# Redesigning a minibinder for a DUF3168 protein

The target is a DUF3168 domain-containing protein from Coriobacteriaceae.

Target sequence: MSTPDSTLDRIREALETVDDVVFYGTAAGLHESDPWDYTVFSREETRAKDNLTGFTNVYSVAMVRESYVPDGAAAEVIGAMTAIPGMRLDHGTAIGYYYTTKPGTKDVVEMMTLRFVKAVKS

Starting binder: STYLLRIRAKIAGQWQEIERTVESEPPPHLRGVLVAYADKDGRVVLVFIPAPDNIRDLRVGERRRVHPQLLAPPADDAPLQVEVELLSED

In silico complex, binder last:
């Protein structure tokens, strides 16, 4: 069995120290009456090394909030994720902030995204 | 740079459209677009469309089926289809 399954469990545990509601892949079961307060993590891609001696896994973390993402949330996510051995913030991608409104309203939803990388030996 | 996008999603059998003005800051660094839709029952569908494989190399007038990240999926199991068209640039 590859290490990605074990790593995904560690990611969930880390993110659960930062947010009360954490989803893998998508926020399945979200209803319109639920708060838009959660974090989603997913596998973005796996890159093979040029000589095929190993892989680099790329993980995405998206924090969604109805009002705004709290000050310090990025640092908390980074701290929790980088405590996982070999996990590093992907320096090639800036922390992203994206906005939409709830349909039929002026209520803003903010999403903060981060990318992390972890090398895996084949 | 300013992108005018038409974003369509087929949700629960119905197409919905949004036109979005998105600034590229700085070029070519548009990173993605976050879009929310509602289905007929008021359930919210939240998607993020990453720009690198879906938007950045789109030409004006080109329409593309895209592969969004589903942050909140549709209530039905019907396939979500999302399409982006670049209407104008700058």
């Amino acid at each position: 069995m590859s290490t990605p399954d074990s790593t995904l469990d560690r990611i969930r545990e880390a993110l659960e120290t930062v947010d009360d509601v954490v989803f893998y892949g998508t926020a399945a079961g979200l209803h319109e009456s639920d708060p838009w307060d959660y974090t989603v993590f997913s596998r973005e891609e796996t890159r093979a090394k040029d000589n095929l001696t190993g892989f680099t896994n790329v993980y995405s973390v998206a924090m969604v909030r109805e009002s705004y993402v709290p000050d310090g949330a990025a640092a908390e996510v980074i701290g929790a994720m980088t405590a996982i051995p070999g996990m590093r913030l992907d320096h090639g991608t800036a922390i992203g902030y994206y906005y939409t409104t709830k349909p039929g309203t002026k209520d803003v939803v903010e999403m903060m995204t981060l990318r992390f990388v972890k090398a895996v030996k084949s | 740079s300013t992108y005018l996008l038409r974003i369509r999603a087929k949700i629960a059998g119905q197409w919905q459209e949004i036109e979005r003005t998105v600034e590229s800051e700085p070029p070519p660094h548009l990173r993605g677009v976050l879009v929310a839709y509602a289905d007929k029952d008021g359930r919210v569908v939240l998607v993020f469309i990453p720009a690198p494989d879906n938007i950045r190399d789109l030409r004006v007038g080109e329409r593309r089926r895209v592969h969004p990240q589903l942050l909140a999926p549709p209530a039905d199991d019907a396939p979500l289809q999302v399409e982006v068209e670049l209407l104008s640039e700058d």

Every structure and binding effect here, however plausible, is a computed prediction and has not been measured.

## Threonine in place of Ala38

Q: The binder's Ala38 sits in strand 3, against the target's Pro103. Does threonine here raise predicted binding?

A: It does, and this design becomes the running best. Thr38 keeps Pro103 and also reaches the target's Glu32. The larger, partly polar side chain probably suits the space between these loop residues.

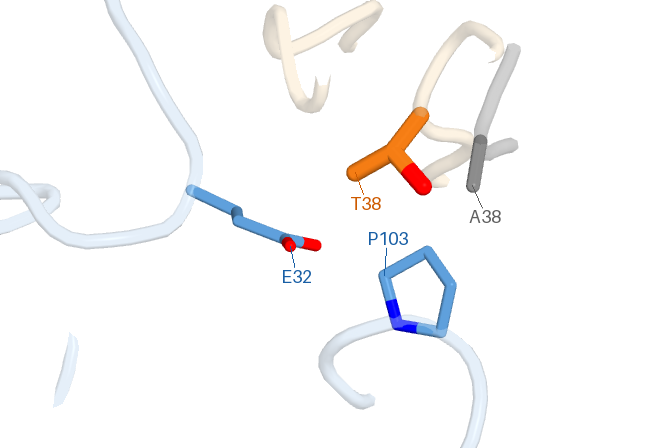
Threonine in place of Ala38 near Glu32 and Pro103, with the old side chain gray, the new one orange and target residues blue. Dashes in these pictures mark polar contacts in a single prediction; some don't hold up in repeat predictions, and the text doesn't count them.

## Tyrosine in place of Leu70

Q: In the binder's strand 6, the backbone of Leu70 hydrogen-bonds to the target's Thr26. Will tyrosine let the binder engage more strongly?

A: No, less strongly, by prediction. No reliable bound structure emerges, so we can only guess that the ring is hard to accommodate.

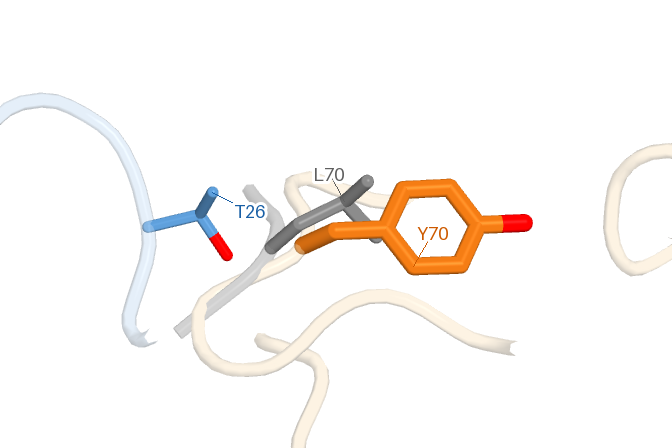
Tyrosine in place of Leu70, with the target's Thr26.

## Alanine in place of Arg20 and Leu71, methionine in place of Ala72

Q: The binder's Arg20, in strand 2, hydrogen-bonds to the target's Tyr99 backbone. Leu71 and Ala72 make backbone bonds to the target's Thr26, and Leu71 also bonds to Ala27 and touches Met111. Are these replacements bad news?

A: Yes, very bad news for predicted binding. The model cannot place the binder with confidence. Trimming two side chains that contact the target may matter, but no single replacement can be blamed.

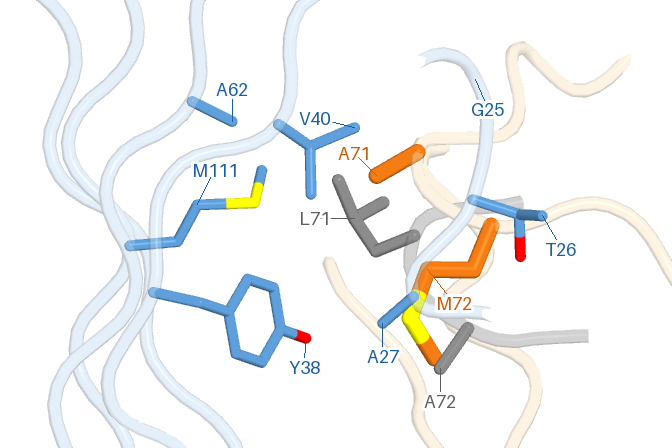
Alanine in place of Leu71 and methionine in place of Ala72, with the target's Thr26, Ala27, Tyr38 and Met111.

## Histidine in place of Arg31

Q: The binder's Arg31 lies in a loop, against the target's Tyr98. Does histidine retain, exceed or fall short of the running best's binding?

A: It is predicted to retain it. Histidine also rests on Tyr98, suggesting that either flat group will serve. We keep arginine.

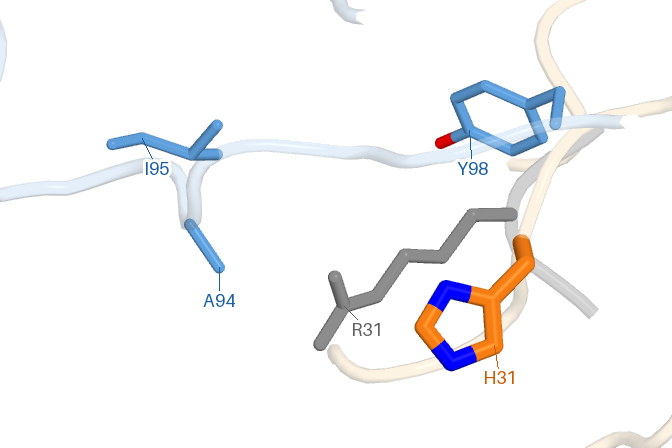
Histidine in place of Arg31, with the target's Ala94, Ile95 and Tyr98.

## Methionine in place of Val44

Q: In strand 4, the binder's Val44 pairs its backbone with the target's Leu30 and touches Leu30, His31, Glu32 and Trp36. Does methionine cost us anything?

A: No, it gains predicted binding and is carried forward. Met44 meets the target's Trp36, Lys102 and Pro103, and the binder's Leu46 and Ala72 also come against Trp36, while Arg20 and Thr38 lose their contacts. Better packing around the tryptophan may outweigh those losses.

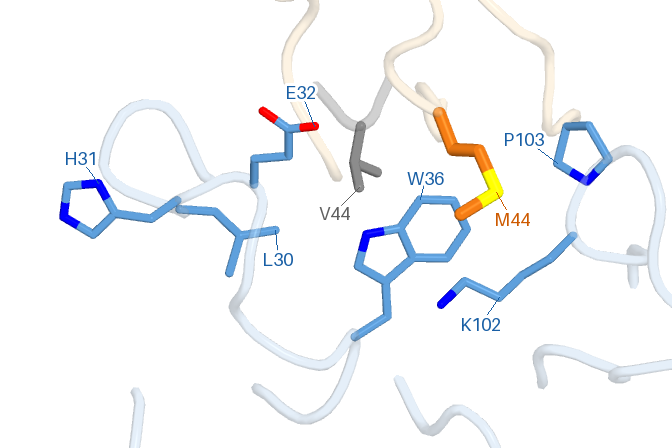
Methionine in place of Val44, with the target's Leu30, Trp36, Lys102 and Pro103.

## Leucine in place of Tyr37, glutamate in place of Asp41, alanine in place of Pro73

Q: The binder's Tyr37, in strand 3, grazes the target's Pro103. In the binder's loops, Asp41 has no lasting contact and Pro73 rests on the target's Ala27 and Leu30. Is this design an improvement?

A: Yes, a predicted improvement, and all three replacements stay. Leu37 and Glu41 only brush the target, but Ala73 forms backbone hydrogen bonds with its Ala27 and Gly29, and the binder's Gly42 bonds to its His31. Alanine has the backbone NH that proline lacks, which may help, though its contribution is not isolated.

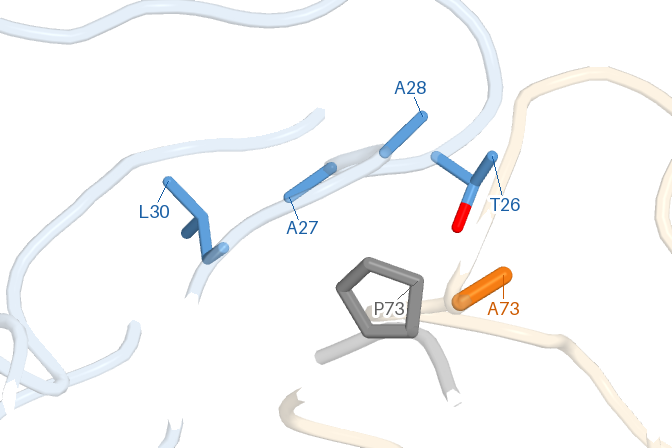
Alanine in place of Pro73, with the target's Thr26, Ala27, Ala28 and Leu30.

## Histidine in place of Arg31 and Met44, threonine in place of Arg43

Q: The binder's Arg31 touches the target's Tyr98, and Arg43 skims its Leu30 to Glu32. Met44 now pairs with Leu30 and lies against Leu30, His31, Trp36 and Tyr38. Do these replacements raise binding?

A: They don't; they lower it in the prediction. His44 adds a hydrogen bond to the target's Tyr38, but the binder's Gly42, Leu71 and Ala72 each lose a backbone bond. Histidine at 31 was harmless earlier, so suspicion falls on 43 and 44.

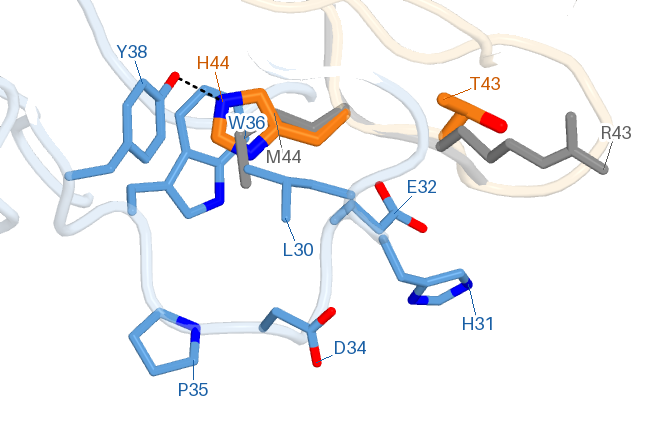
Histidine in place of Met44 and threonine in place of Arg43, with the target's Leu30, His31, Trp36 and Tyr38.

## Valine in place of Met44

Q: With the binder's Met44 nestled among the target's Leu30, His31, Trp36 and Tyr38, will a return to valine strengthen binding?

A: No, predicted binding is about as strong. Valine keeps the Leu30 pairing and trades Tyr38 for Glu32. Methionine stays, but its earlier advantage seems to depend on the surrounding sequence.

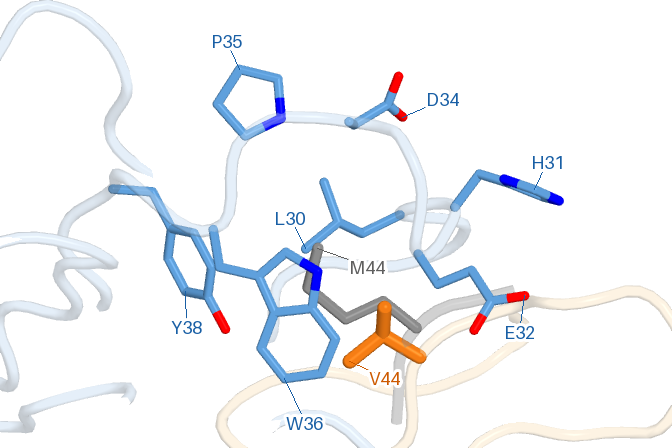
Valine in place of Met44, with the target's Leu30, His31, Glu32, Trp36 and Tyr38.

## Alanine in place of Glu41

Q: The binder's Glu41 only brushes the target's His31. Is alanine here bad news?

A: Yes, predicted binding drops. Ala41 makes a backbone bond to His31, but the binder's Gly42 loses its own, and Arg31 leaves the target's Tyr98. Glutamate may help position the loop, though the contacts do not settle this.

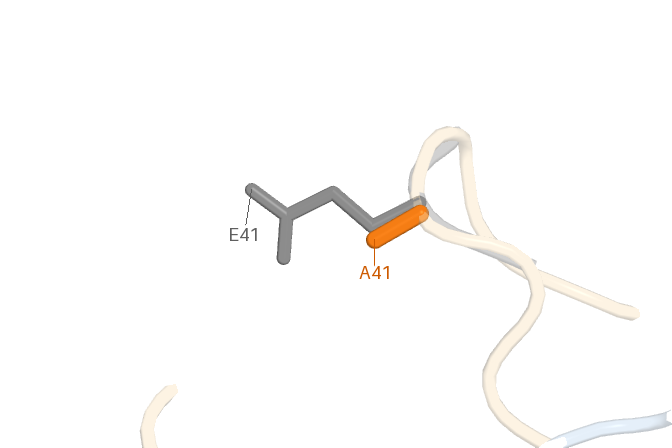
Alanine in place of Glu41, with no target residue near enough to draw.

## Leucine in place of Arg31, alanine in place of Leu70, valine in place of Leu71

Q: The binder's Arg31 rests on the target's Tyr98. Leu70 and Leu71 make backbone bonds to its Thr26, Ala27 and Tyr38, and Leu71 touches Met111. Does this design retain, exceed or fall short of the running best's binding?

A: It retains it in the model, and the running best stands. Leu31 has no steady partner and the Tyr38 bond goes, but Ala70 and Val71 preserve the other contacts. Backbone bonds and a modest hydrophobic group at 71 appear sufficient.

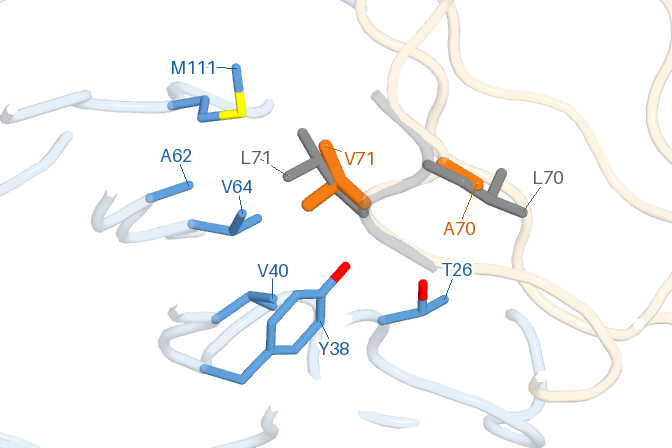
Valine in place of Leu71 and alanine in place of Leu70, with the target's Thr26, Tyr38 and Met111.

## Lysine in place of Glu41, isoleucine in place of Leu46, serine in place of Ala72

Q: The binder's Glu41 grazes the target's His31, Leu46 in strand 4 covers Trp36 and Val64, and the Ala72 backbone bonds to Thr26. Do these replacements cost us anything?

A: Yes, predicted binding weakens. Lys41 bonds to His31 through its backbone, Ile46 loses Val64, and Ser72 bonds to the target's Tyr38 while the binder's Leu71 switches from Tyr38 to Thr26. Poorer packing or the charge reversal could be responsible.

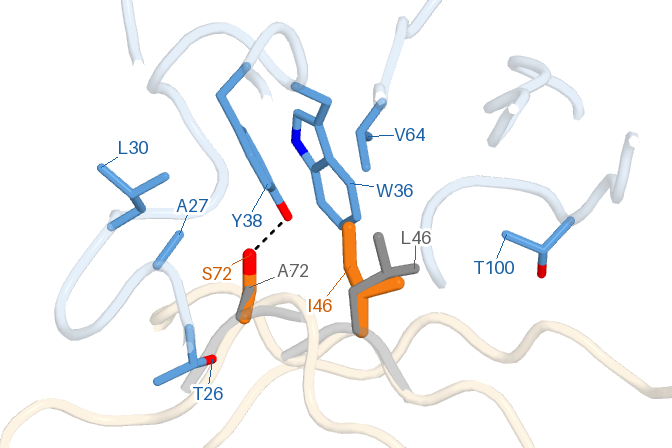
Isoleucine in place of Leu46 and serine in place of Ala72, with the target's Thr26, Trp36, Tyr38 and Val64.

## Aspartate in place of Pro74

Q: The binder's loop residue Pro74 shares a backbone hydrogen bond with the target's Gly29. Is aspartate an improvement?

A: No, a large predicted step backward. Asp74 hardly reaches Gly29, and the binder's Gly42 and Met44 lose their backbone pairing with the target's Glu32 and Leu30. Proline's rigidity probably helps keep this stretch aligned.

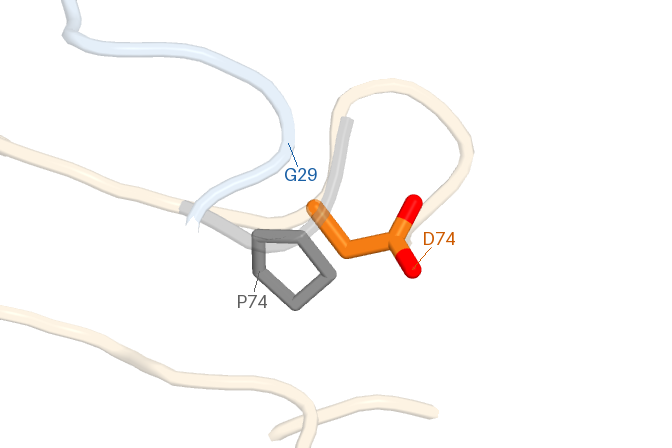
Aspartate in place of Pro74, with the target's Gly29.

## Tyrosine in place of Met44

Q: The binder's Met44 lies beside the target's Trp36 and Tyr38. Does another aromatic residue, tyrosine, raise predicted binding?

A: It doesn't; it lowers it. Tyr44 keeps methionine's partners and adds the target's Glu32, while the binder's Gly42 loses His31 and Leu46 loses Trp36. Valine had those same losses without penalty, so the ring's bulk is a likelier cause.

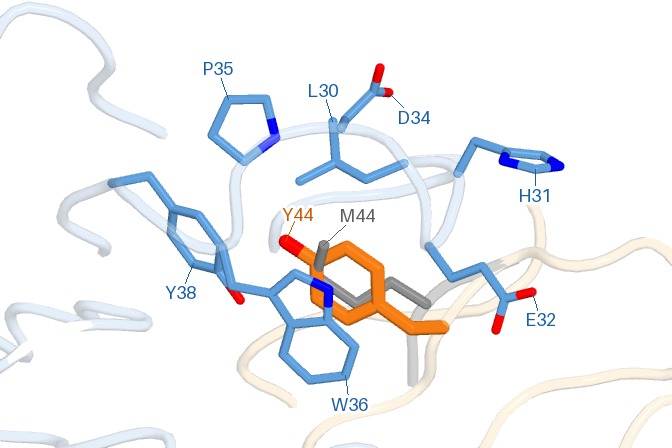
Tyrosine in place of Met44, with the target's Leu30, His31, Glu32, Trp36 and Tyr38.

## Methionine in place of Leu34, isoleucine in place of Ala36, valine in place of Ala73

Q: In strand 3, the binder's Leu34 covers the target's Tyr98, Tyr99, Thr100 and Met111, and Ala36 meets Trp36 and Pro103. Ala73 pairs with Ala27 and Gly29. Will these replacements let the binder engage more strongly?

A: No, the model expects weaker binding. On the target, Met34 adds Val109, Ile36 adds Thr100 and Lys102, and Val73 adds Thr26 and Ala28. Yet the binder's Met44 loses its Leu30 pairing, so the extra bulk may push the backbones apart.

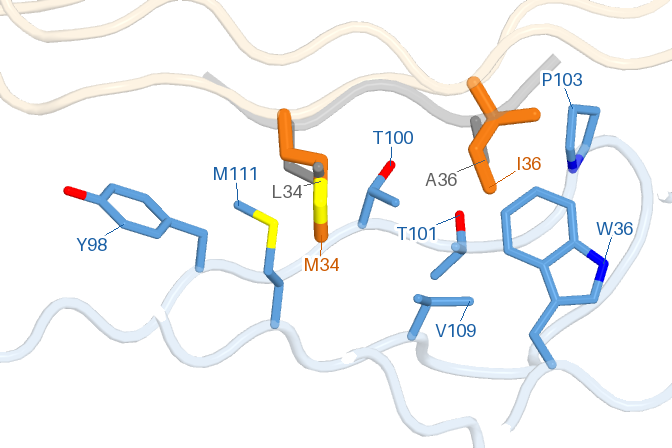
Methionine in place of Leu34 and isoleucine in place of Ala36, with the target's Trp36, Tyr98, Thr100, Val109 and Met111.

## Isoleucine in place of Met44

Q: The binder's Met44 touches the target's Leu30, His31, Trp36 and Tyr38. Is isoleucine bad news?

A: Yes, predicted binding falls sharply. Ile44 keeps the backbone pairing but no longer packs against Leu30 or Tyr38, and the binder's Arg31, Gly42 and Leu46 each lose a contact. Branching alone cannot explain this, since valine is tolerated, and the size of the drop remains unexplained.

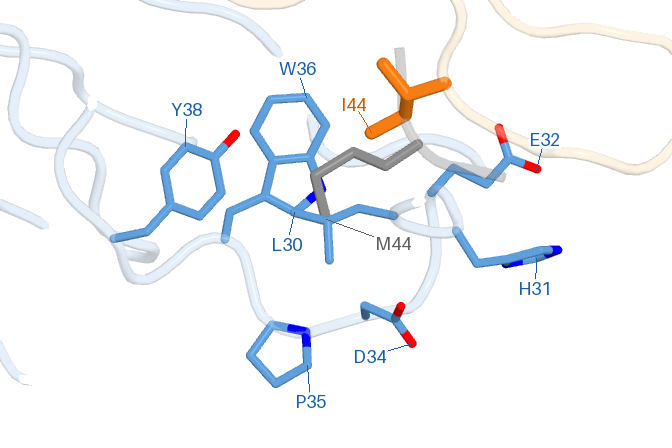
Isoleucine in place of Met44, with the target's Leu30, His31, Glu32, Trp36 and Tyr38.

## Leucine in place of Ala73

Q: The binder's Ala73 holds the target's Ala27 and Gly29 through its backbone. Does leucine retain, exceed or fall short of the running best's binding?

A: It retains it, by prediction. Both bonds survive, and a new contact with the target's Thr26 brings no clear gain. The backbone seems to do the work here, and alanine stays.

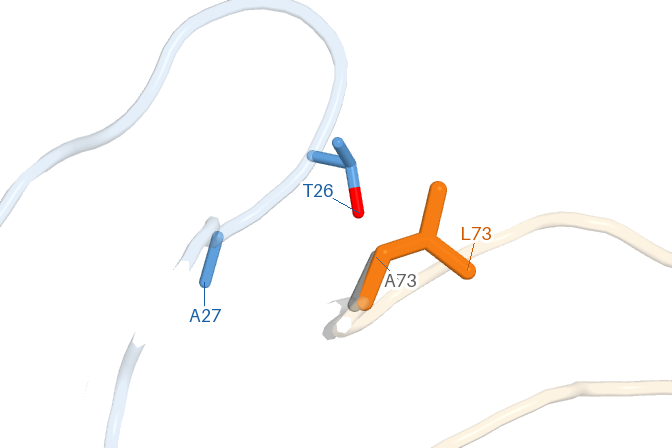
Leucine in place of Ala73, with the target's Thr26 and Ala27.

## Phenylalanine in place of Met44, valine in place of Leu46, isoleucine in place of Ala72

Q: The binder's Met44 and Leu46 both touch the target's Trp36, Leu46 also reaches Val64, and Ala72 bonds to Thr26. Do these replacements cost us anything?

A: Yes, a great deal of predicted binding. No trustworthy complex is found, which leaves the cause uncertain. Crowding at 44 would fit the tyrosine result, but the other replacements may contribute.

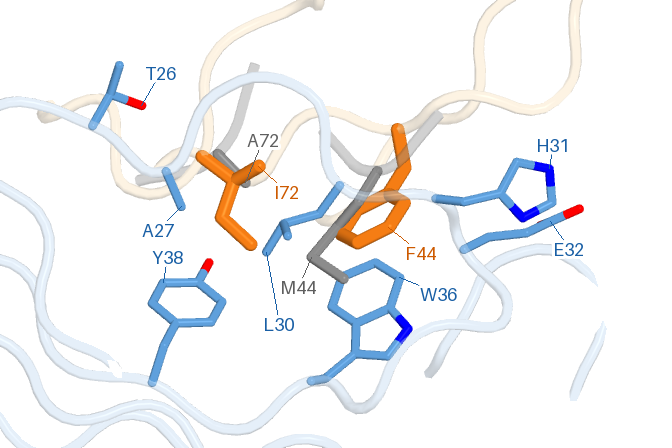
Phenylalanine in place of Met44 and isoleucine in place of Ala72, overlaid on the earlier design's pose beside the target's Thr26, Trp36 and Tyr38.

## Glutamate in place of Pro28, alanine in place of Val35, proline in place of Asp76

Q: The binder's loop residue Pro28 has no regular partner. Val35, in strand 3, grazes the target's Thr100, and Asp76, in a loop, grazes its Ala28. Is this design an improvement?

A: Yes, a predicted improvement, and we keep all three. Glu28 and Ala35 add no contacts, but Pro76 settles against Ala28, and the binder's Arg20 regains the target's Tyr99 backbone and touches Thr100. Proline may steady its loop while offering a nonpolar surface, though the credit cannot be divided.

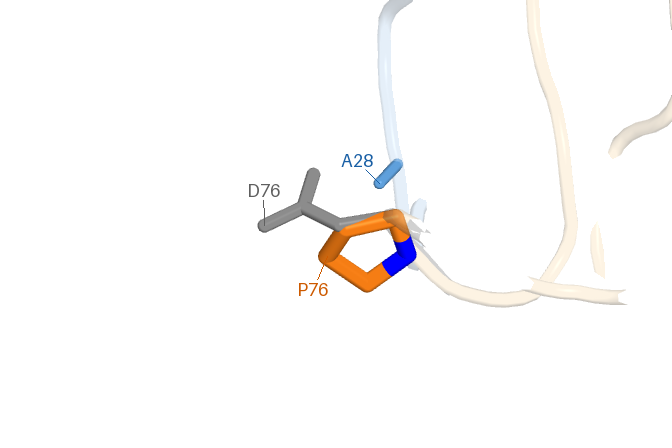
Proline in place of Asp76, with the target's Ala28.

## The resulting binder

That last design is the best overall, with a confidently modelled interface and far better predicted binding than the start. It carries Glu28, Ala35, Leu37, Thr38, Glu41, Met44, Ala73 and Pro76.

Final sequence: STYLLRIRAKIAGQWQEIERTVESEPPEHLRGVLAALTDKEGRMVLVFIPAPDNIRDLRVGERRRVHPQLLAAPAPDAPLQVEVELLSED

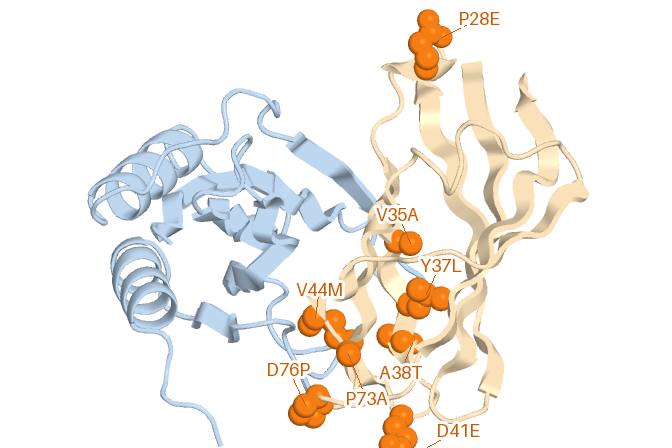
The final complex, with the target pale blue, the binder pale orange and side chains that differ from the start as orange spheres.

## What this target wants

The predictions favor backbone hydrogen bonds along the target's loop from Thr26 to Glu32, supplied by binder positions 41, 42, 44 and 70 to 74. Alanine or leucine serves at 73, with proline preferred at 74 and glutamate at 41.

They also favor moderately sized hydrophobic side chains over the target's sheet. The binder's Leu34 and Phe48 cover Tyr98 and Met111, leucine or valine at 71 meets Met111, Leu46 covers Trp36 and Val64, and methionine or valine at 44 lies against Leu30 and Trp36. At the edges, the binder's small Ala36 and Thr38 meet the target's Pro103, Arg20 bonds to Tyr99 and Thr100, and Pro76 rests on Ala28. Binder position 31 is forgiving.

The predictions argue against tyrosine at 70, aspartate at 74, alanine at 41, and isoleucine or tyrosine at 44. Other rings at 44 are also suspect, though tried only in combination. Extra side-chain contacts seem a poor trade when they cost backbone pairing.